# Edits to a minibinder against a bacterial methylase

Target, a bacterial methylase: MQRPSRPPRKPSSHRPDGPRRRPERKGWDNLAEWYDGWVGKQGSKHHQRMALPQAMTLLDLQPGESVLDIGCGQGVLAPLVKGAGARYTGVDVSPALLELARKRHGQHGRFFEADACRLELSKDLKPASFDAAVFLLSIQDINPLDSALRGAAWALKPGGRLVMVMTHPAFRIPRQSGWGYDENRKLTFRRIDRYLTPLSVPLKPYPGQSGVSISFHRPIGAYINGLAAYGLLIDAFNEIPSYKTEDDEADNPAEKEIPLFLGLRARKPRAAAGGESRDG

Starting binder, 72 residues: MDFSMELTLVDIEGEEIYPARVRSSDGSKSYWLLIEKRRDARREFRRFLSENFDGDYEFREEDGRIYARQIS

Predicted structure:
């Protein structure tokens, strides 16, 4: 089942405009809402293509490092991790997605079924065994957050790092945010209706997808404080605009200014130099 | 500050894509780009530098890497 997040993209084609007439000013709100609510197969792929280089930049992998991809889906990160000279392990709860991941990317890494909220119970994972862990567009679909962060911290070596790339909690809130137009200022703005209240939103399934996915809205403070509770200290925080530069009609200055994606990195402390529990 | 970019070819869902690692010459900065066509690599590198750093760069390619030397 497709879920629109932004319009399909062709710079020279009239594809977005072909089947629909260009909206008037009132229709501008509808067009922005149509873009946000229309998640086609191409839209989901586009989000991955925008998020992948951000995740890789934050991961900053060195040859020989090991990476845990939590909520890996079909494993699209695996070939990039392998190409960086690192070792890849992906986990997801969906046997169907893992079957596809192994078929497509089994030569790039290993894939195991595991619950992100109960990683410590997995027979396929060991504590303190990964240099890096990543939630790539997955943490907004995982609940409870505390359990997922505990599992990530458990899996990381001392000095290891956790990366999260997600839809921006402050600017993209399911059913509680969108683009609007201020006629007096002649400016597009980002509407935020409710931010502090956590929200669980059923997502529209893809055609052929069984079951209903749930997206979880949380304010940014939940992520920061959750990380801190497990000693994971943020050392990078990237707010990422989602814009197309080749589509003049969709080239909205507000889209370049208002980040709809967030990437962060948090680091697990190294073993304490003075806290060496070796009874010493 | 000078930079270099190294490309890796990968296949993602049946499409050939070029993840590219950009590094500063002093090793203090590292970034990734995702380049869809190899022939666009120098253009995308130039765009990245102009969007994120001041100055002008001259480019050369050697041994599969693209080097950017700051000239202003």
């Amino acid at each position: 089942m497709q879920r629109p997040s932004r319009p399909p993209r062709k710079p020279s084609s009239h594809r977005p405009d072909g089947p629909r007439r260009r909206p008037e000013r009132k229709g501008w709100d509808n067009l922005a809402e149509w873009y946000d609510g229309w998640v086609g197969k191409q839209g989901s792929k586009h989000h991955q293509r925008m998020a992948l280089p951000q995740a890789m930049t934050l991961l900053d992998l060195q040859p020989g490092e090991s990476v845990l991809d939590i909520g890996c889906g079909q494993g699209v990160l695996a070939p990039l991790v392998k190409g960086a000279g690192a070792r890849y392990t992906g986990v997801d709860v969906s046997p169907a997605l893992l079957e596809l991941a192994r078929k497509r990317h089994g030569q790039h890494g290993r894939f195991f079924e595991a619950d992100a909220c109960r990683l410590e119970l997995s027979k396929d994972l060991k504590p303190a065994s990964f240099d890096a862990a990543v939630f790539l567009l997955s943490i907004q679909d995982i609940n409870p957050l505390d359990s997922a962060l505990r599992g990530a911290a458990w899996a990381l070596k001392p000095g290891g790092r956790l990366v999260m790339v997600m839809t921006h909690p402050a600017f993209r809130i399911p059913r509680q945010s969108g683009w609007g137009y201020d006629e007096n200022r002649k400016l597009t703005f980002r509407r935020i209706d409710r931010y502090l209240t956590p929200l669980s939103v059923p997502l529209k399934p893809y055609p052929g997808q069984s079951g209903v996915s749930i997206s979880f809205h949380r304010p940014i403070g939940a992520y920061i404080n959750g990380l801190a509770a497990y000693g994971l200290l943020i050392d990078a925080f990237n707010e990422i605009p989602s814009y197309k530069t080749e589509d003049d009609e969709a080239d909205n200055p507000a889209e370049k200014e208002i980040p709809l994606f967030l990437g962060l990195r948090a680091r697990k402390p190294r073993a304490a130099a003075g806290g060496e529990s070796r009874d010493g | 500050m000078d930079f270099s970019m190294e490309l890796t070819l990968v296949d993602i869902e049946g499409e050939e894509i070029y993840p590219a690692r950009v590094r500063s010459s002093d090793g203090s900065k590292s970034y990734w780009l995702l380049i869809e066509k190899r022939r666009d690599a120098r253009r995308e590198f130039r765009r990245f530098l102009s969007e994120n750093f001041d100055g002008d760069y001259e480019f050369r390619e050697e041994d599969g890497r693209i080097y950017a030397r700051q000239i202003s």

All structures and binding outcomes here were computed, and none has been checked by experiment.

## The second strand and the binder's helix

Introducing Pro19→Phe left predicted binding about level with the reference, the best design so far, which here was the starting binder. On the binder's second strand, Pro19 had rested against target Leu80. The phenyl ring kept that contact and reached target Leu52, while binder Val10 also met Leu80. However, binder Leu34 lost Leu52, and binder Arg21 lost its salt bridge to target Asp60. Gains and losses may have cancelled, and the edit was not kept.

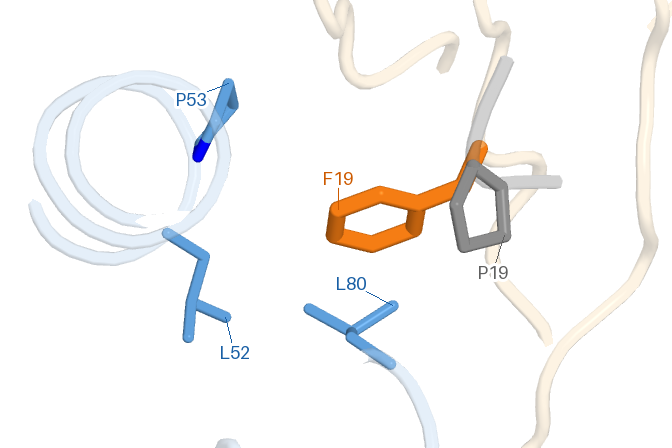
Pro19→Phe beside target Leu52, Pro53 and Leu80, with the old side chain gray, the new one orange and target residues blue. In every panel, a dashed line is a polar contact in that particular model; the text counts only contacts that most of the models share.

Predicted binding for the Glu44→Lys mutant was far weaker than for the reference. Glu44, in the binder's first helix, had made no lasting contact with the target, yet reversing its charge left the binder without a reliable placement. The contacts did not explain this, and the edit was dropped.

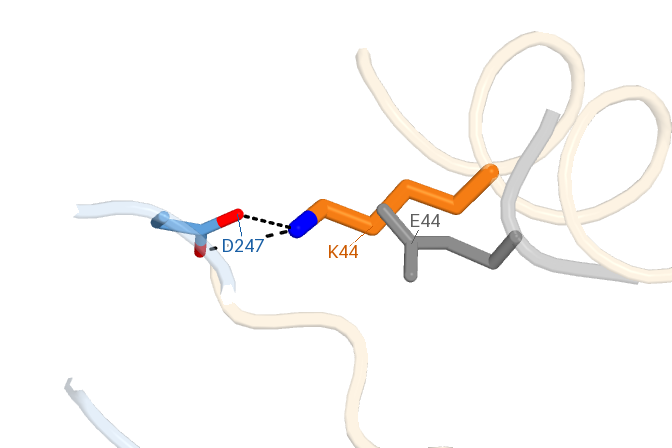
Glu44→Lys, shown with target Asp247.

## The first and third strands and the adjoining loops

On its own, Asp11→Gly appeared to strongly disfavor binding in the prediction. Asp11, on the first strand, had only grazed target His105, but the mutant could not be positioned with confidence. Glycine makes a backbone more flexible and is a poor strand former, so it may have loosened the segment that presents binder Val10 and Ile12 to the target. Asp11 stayed.

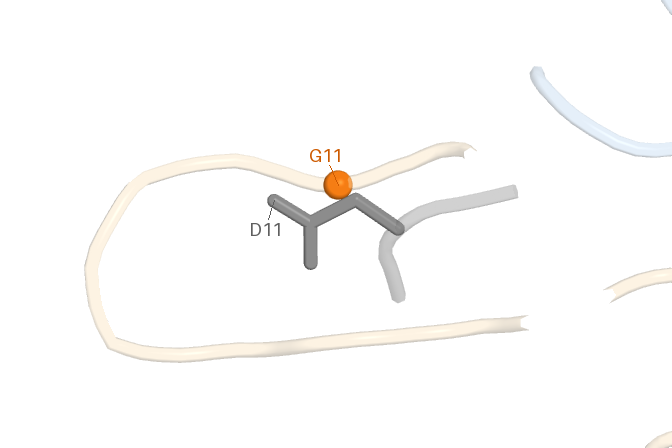
Asp11→Gly, with no target residue near enough to be drawn.

Tyr31→His was predicted to give a much worse binder. Tyr31, on the third strand, had just brushed target Thr57, and with histidine no dependable binding arrangement emerged. So faint a contact hardly accounted for the loss. The larger ring may have helped support the binder's own fold, and it was retained.

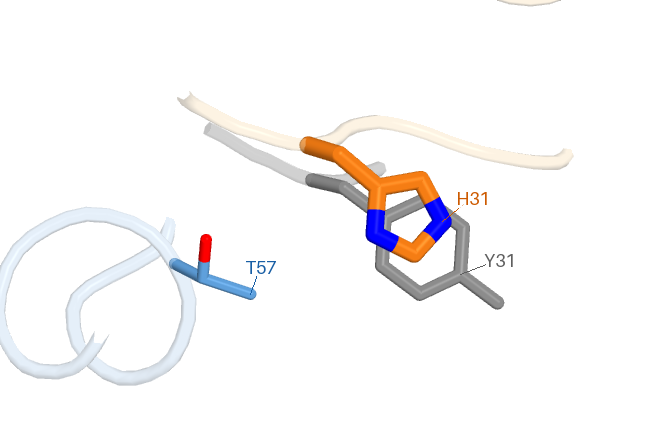
Tyr31→His next to target Thr57.

The Glu13→Pro mutant was modelled to bind less tightly than the reference. Glu13, in the loop between the first two strands, had lain against target Val76, whereas proline held no persistent contact. The binder shifted: its Val10 gained target Gly83, its Ile12 moved from Val76 to Pro79, and its Glu15 lost the salt bridges to Lys45 and Arg49. Proline's rigid backbone probably reshaped the loop at the expense of those charge pairs. The edit was discarded.

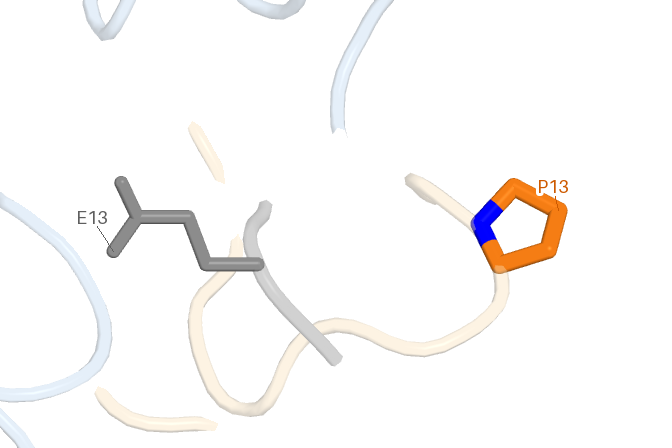
Glu13→Pro, with the old binder laid onto the new pose and no target residue close enough to draw.

With Ser30→Asn, expected binding became far looser. Ser30, on the third strand, had sat at the fringe of target Thr57 and Asp60, and the mutant had no convincing bound position. Asparagine is also polar but is bulkier and less suited to strands. Either difference might have mattered, though the contacts could not say. Serine remained.

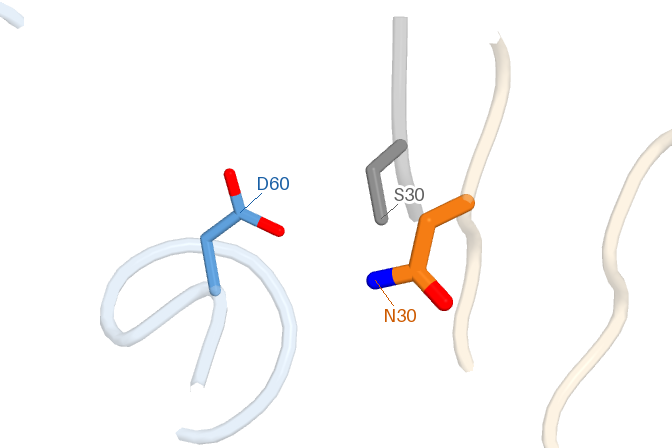
Ser30→Asn near target Asp60.

Computed binding strength for the Glu36→Asp mutant fell far below the reference. From the loop after the third strand, Glu36 had formed a salt bridge with target Arg49. With aspartate, the complex could not be modelled reliably. The charge was the same but the side chain was one methylene shorter, suggesting that reach or local backbone preference mattered. The edit was set aside.

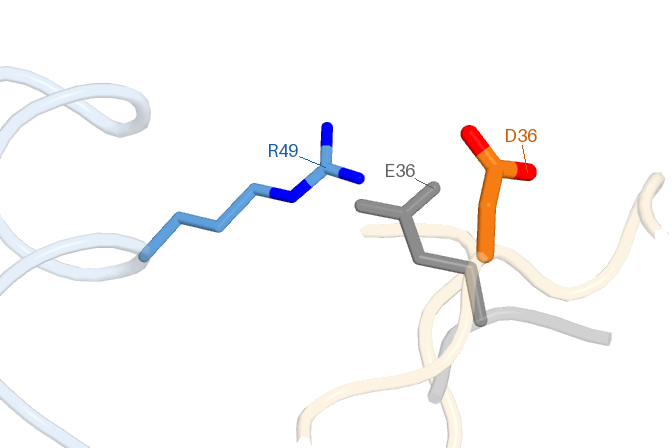
Glu36→Asp with target Arg49.

## The hydrophobic patch at target Leu52 and Pro53

Taken together, Leu33→Lys/Leu34→Trp appeared to weaken predicted binding severely. On the third strand, Leu33 had only skimmed target Pro53, while Leu34 had nestled against Arg49, Leu52 and Pro53 of a target helix. The mutant found no trustworthy placement. Tryptophan may have crowded the patch, or lysine may have disturbed the binder's hydrophobic packing. The effects could not be separated, and neither edit was kept.

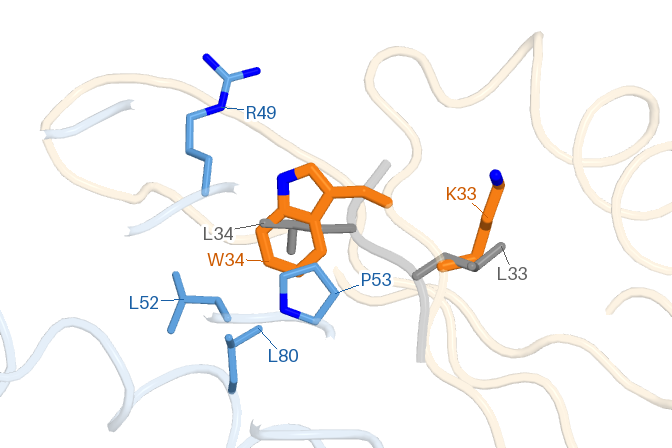
Leu33→Lys/Leu34→Trp with target Arg49, Leu52, Pro53 and Leu80.

Leu34→Asp likewise gave a far worse predicted binder. Leucine's packing against target Arg49, Leu52 and Pro53 gave way to an uncertain complex. Although aspartate could in principle pair with Arg49, it would also bring a charge, costly to strip of water, against nonpolar side chains. This single edit suggested that position 34 needed to be hydrophobic, and leucine stayed.

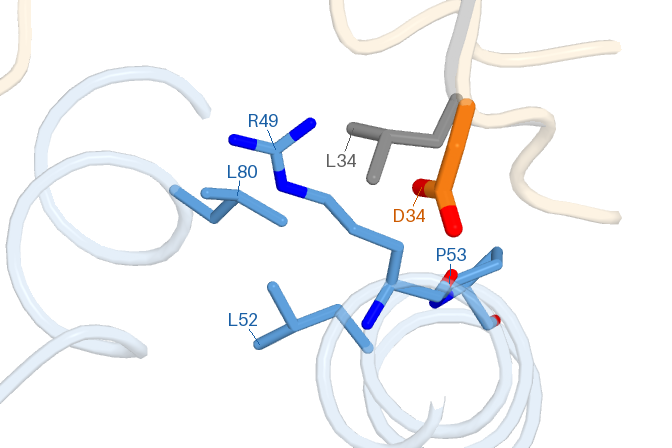
Leu34→Asp laid onto the earlier design's pose, with target Arg49, Leu52, Pro53 and Leu80.

The Asp11→Tyr/Leu34→Ile mutant was predicted to bind about as tightly as the reference. Tyr11 grazed target His105, as aspartate had. Ile34 still packed against Leu52 and Pro53 but no longer against Arg49, which binder Ile17 also lost. Binder Arg47 gained a salt bridge to target Glu246. An aliphatic side chain of leucine's size thus seemed tolerable at 34, and aspartate did not seem essential at 11. The reference was unchanged.

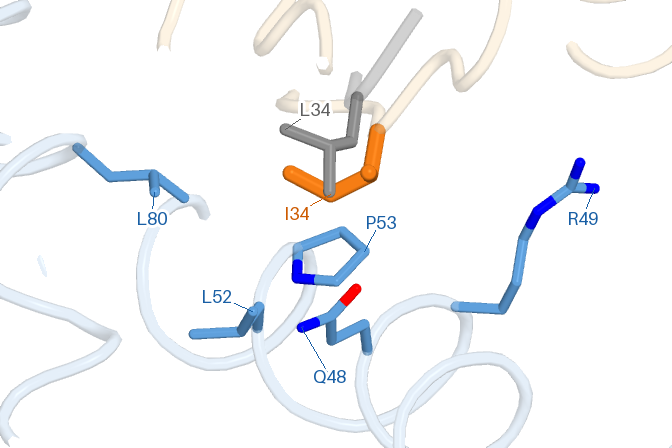
Leu34→Ile among target Gln48, Arg49, Leu52, Pro53 and Leu80.

Introducing Tyr31→Trp/Leu34→Tyr made modelled binding far looser. The edits replaced a residue at the margin of target Thr57 and the leucine covering Arg49, Leu52 and Pro53, and no credible bound arrangement resulted. Both mutants with an aromatic ring at 34 had fared badly, consistent with limited room, but each carried a second edit that could have been responsible. This pair was also dropped.

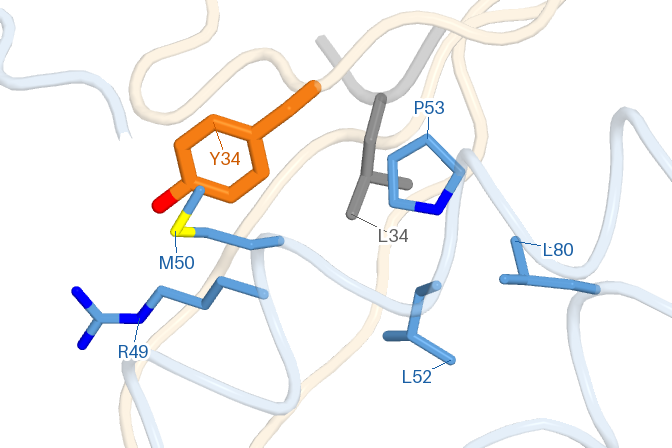
Leu34→Tyr with target Arg49, Met50, Leu52, Pro53 and Leu80.

## The contacts at target Leu80, Met56 and Val76

Predicted binding strength for the Pro19→Ala mutant was higher than for the reference. Proline had packed against target Leu80, whereas alanine made only glancing contact, so added packing did not explain the gain. Alanine restores the backbone NH that proline lacks and may have let the second strand settle better. Phenylalanine would have done so too, but its bulk perhaps offset the benefit. This mutant became the reference.

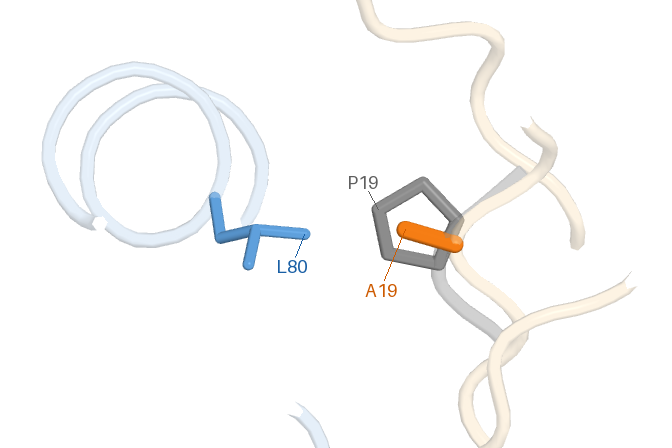
Pro19→Ala beside target Leu80.

Added alone to that reference, Trp32→Tyr appeared to favor binding in the model. On the third strand, tryptophan had lain against target Met56 and Ala84. Tyrosine kept Met56 and the backbone hydrogen bond to Thr57, and exchanged Ala84 for Pro53. Binder Glu13 traded a hydrogen bond to target Gln48 for a salt bridge to Arg104, while binder Glu36 lost its bridge to Arg49. The smaller ring may have fitted more closely along the helix bearing Pro53 and Met56. The edit was carried forward with Ala19.

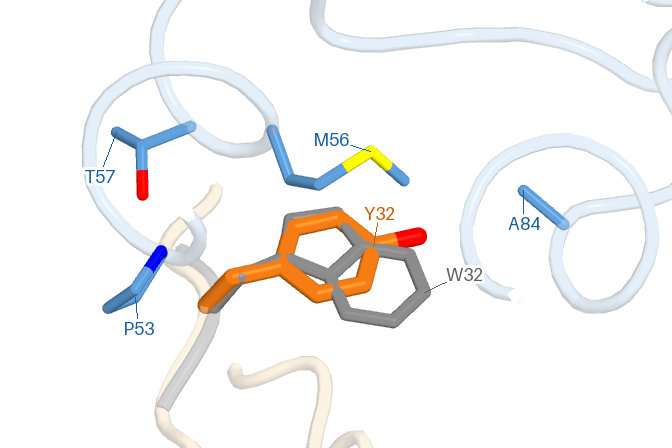
Trp32→Tyr with target Pro53, Met56, Thr57 and Ala84.

Glu13→Gln/Glu51→Lys gave a better predicted binder than the reference carrying Ala19 and Tyr32. Gln13 stayed against target Val76 and replaced the Arg104 salt bridge with hydrogen bonding to His105, including a backbone interaction. Position 51, in the binder's helix, had no stable target contact before or after. Glutamine's amide, which can both donate and accept hydrogen bonds, offered a plausible explanation, but neither edit was tested alone. Both were kept.

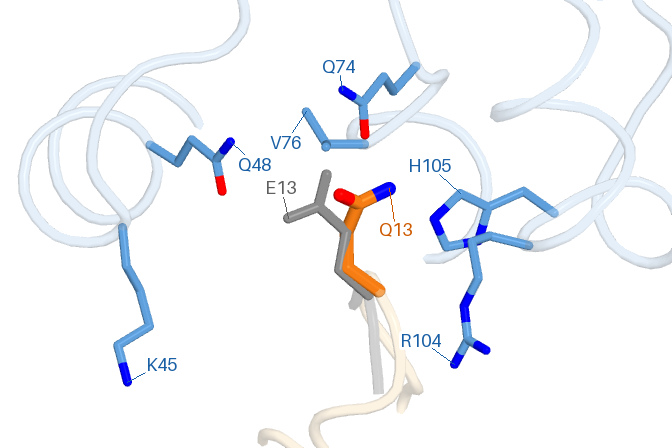
Glu13→Gln with target Lys45, Gln48, Gln74, Val76, Arg104 and His105.

## The complex as a whole

The best design carried Glu13→Gln/Pro19→Ala/Trp32→Tyr/Glu51→Lys. It was predicted to bind far better than the starting binder, with a confidently modelled interface in which the bridge from binder Glu36 to target Arg49 had returned.

Its sequence: MDFSMELTLVDIQGEEIYAARVRSSDGSKSYYLLIEKRRDARREFRRFLSKNFDGDYEFREEDGRIYARQIS

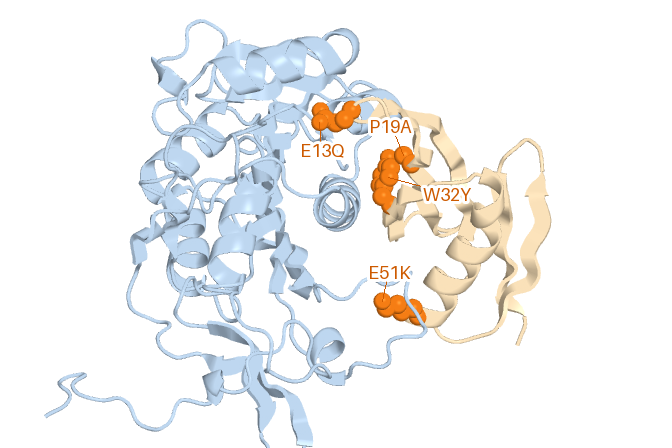
The whole final complex, with the target pale blue, the binder pale orange and side chains that differ from the start as orange spheres.

The predictions favored a binder that laid moderately sized hydrophobic side chains from its strands across the target's helices. Binder Leu34 covered target Arg49, Leu52 and Pro53, with Ile17 also against Arg49. Tyr32 packed on Pro53 and Met56 while its backbone bonded to Thr57. Binder Thr8, Val10 and Ile12 lined target Gly83, Pro79, Val76 and Leu80, and a small alanine suited position 19.

Around this core, the models favored complementary polar groups: binder Glu15 against target Lys45 and Arg49, full-length Glu36 against Arg49, Arg21 and Ser30 against Asp60, and probably Gln13 against His105.

They disfavored a negative charge at binder position 34, and possibly aromatic bulk there, along with proline at 13, glycine at 11 and aspartate at 36. Ser30, Tyr31 and Glu44 were also best left alone, since the edits tried there sharply weakened predicted binding despite little or no initial contact with the target.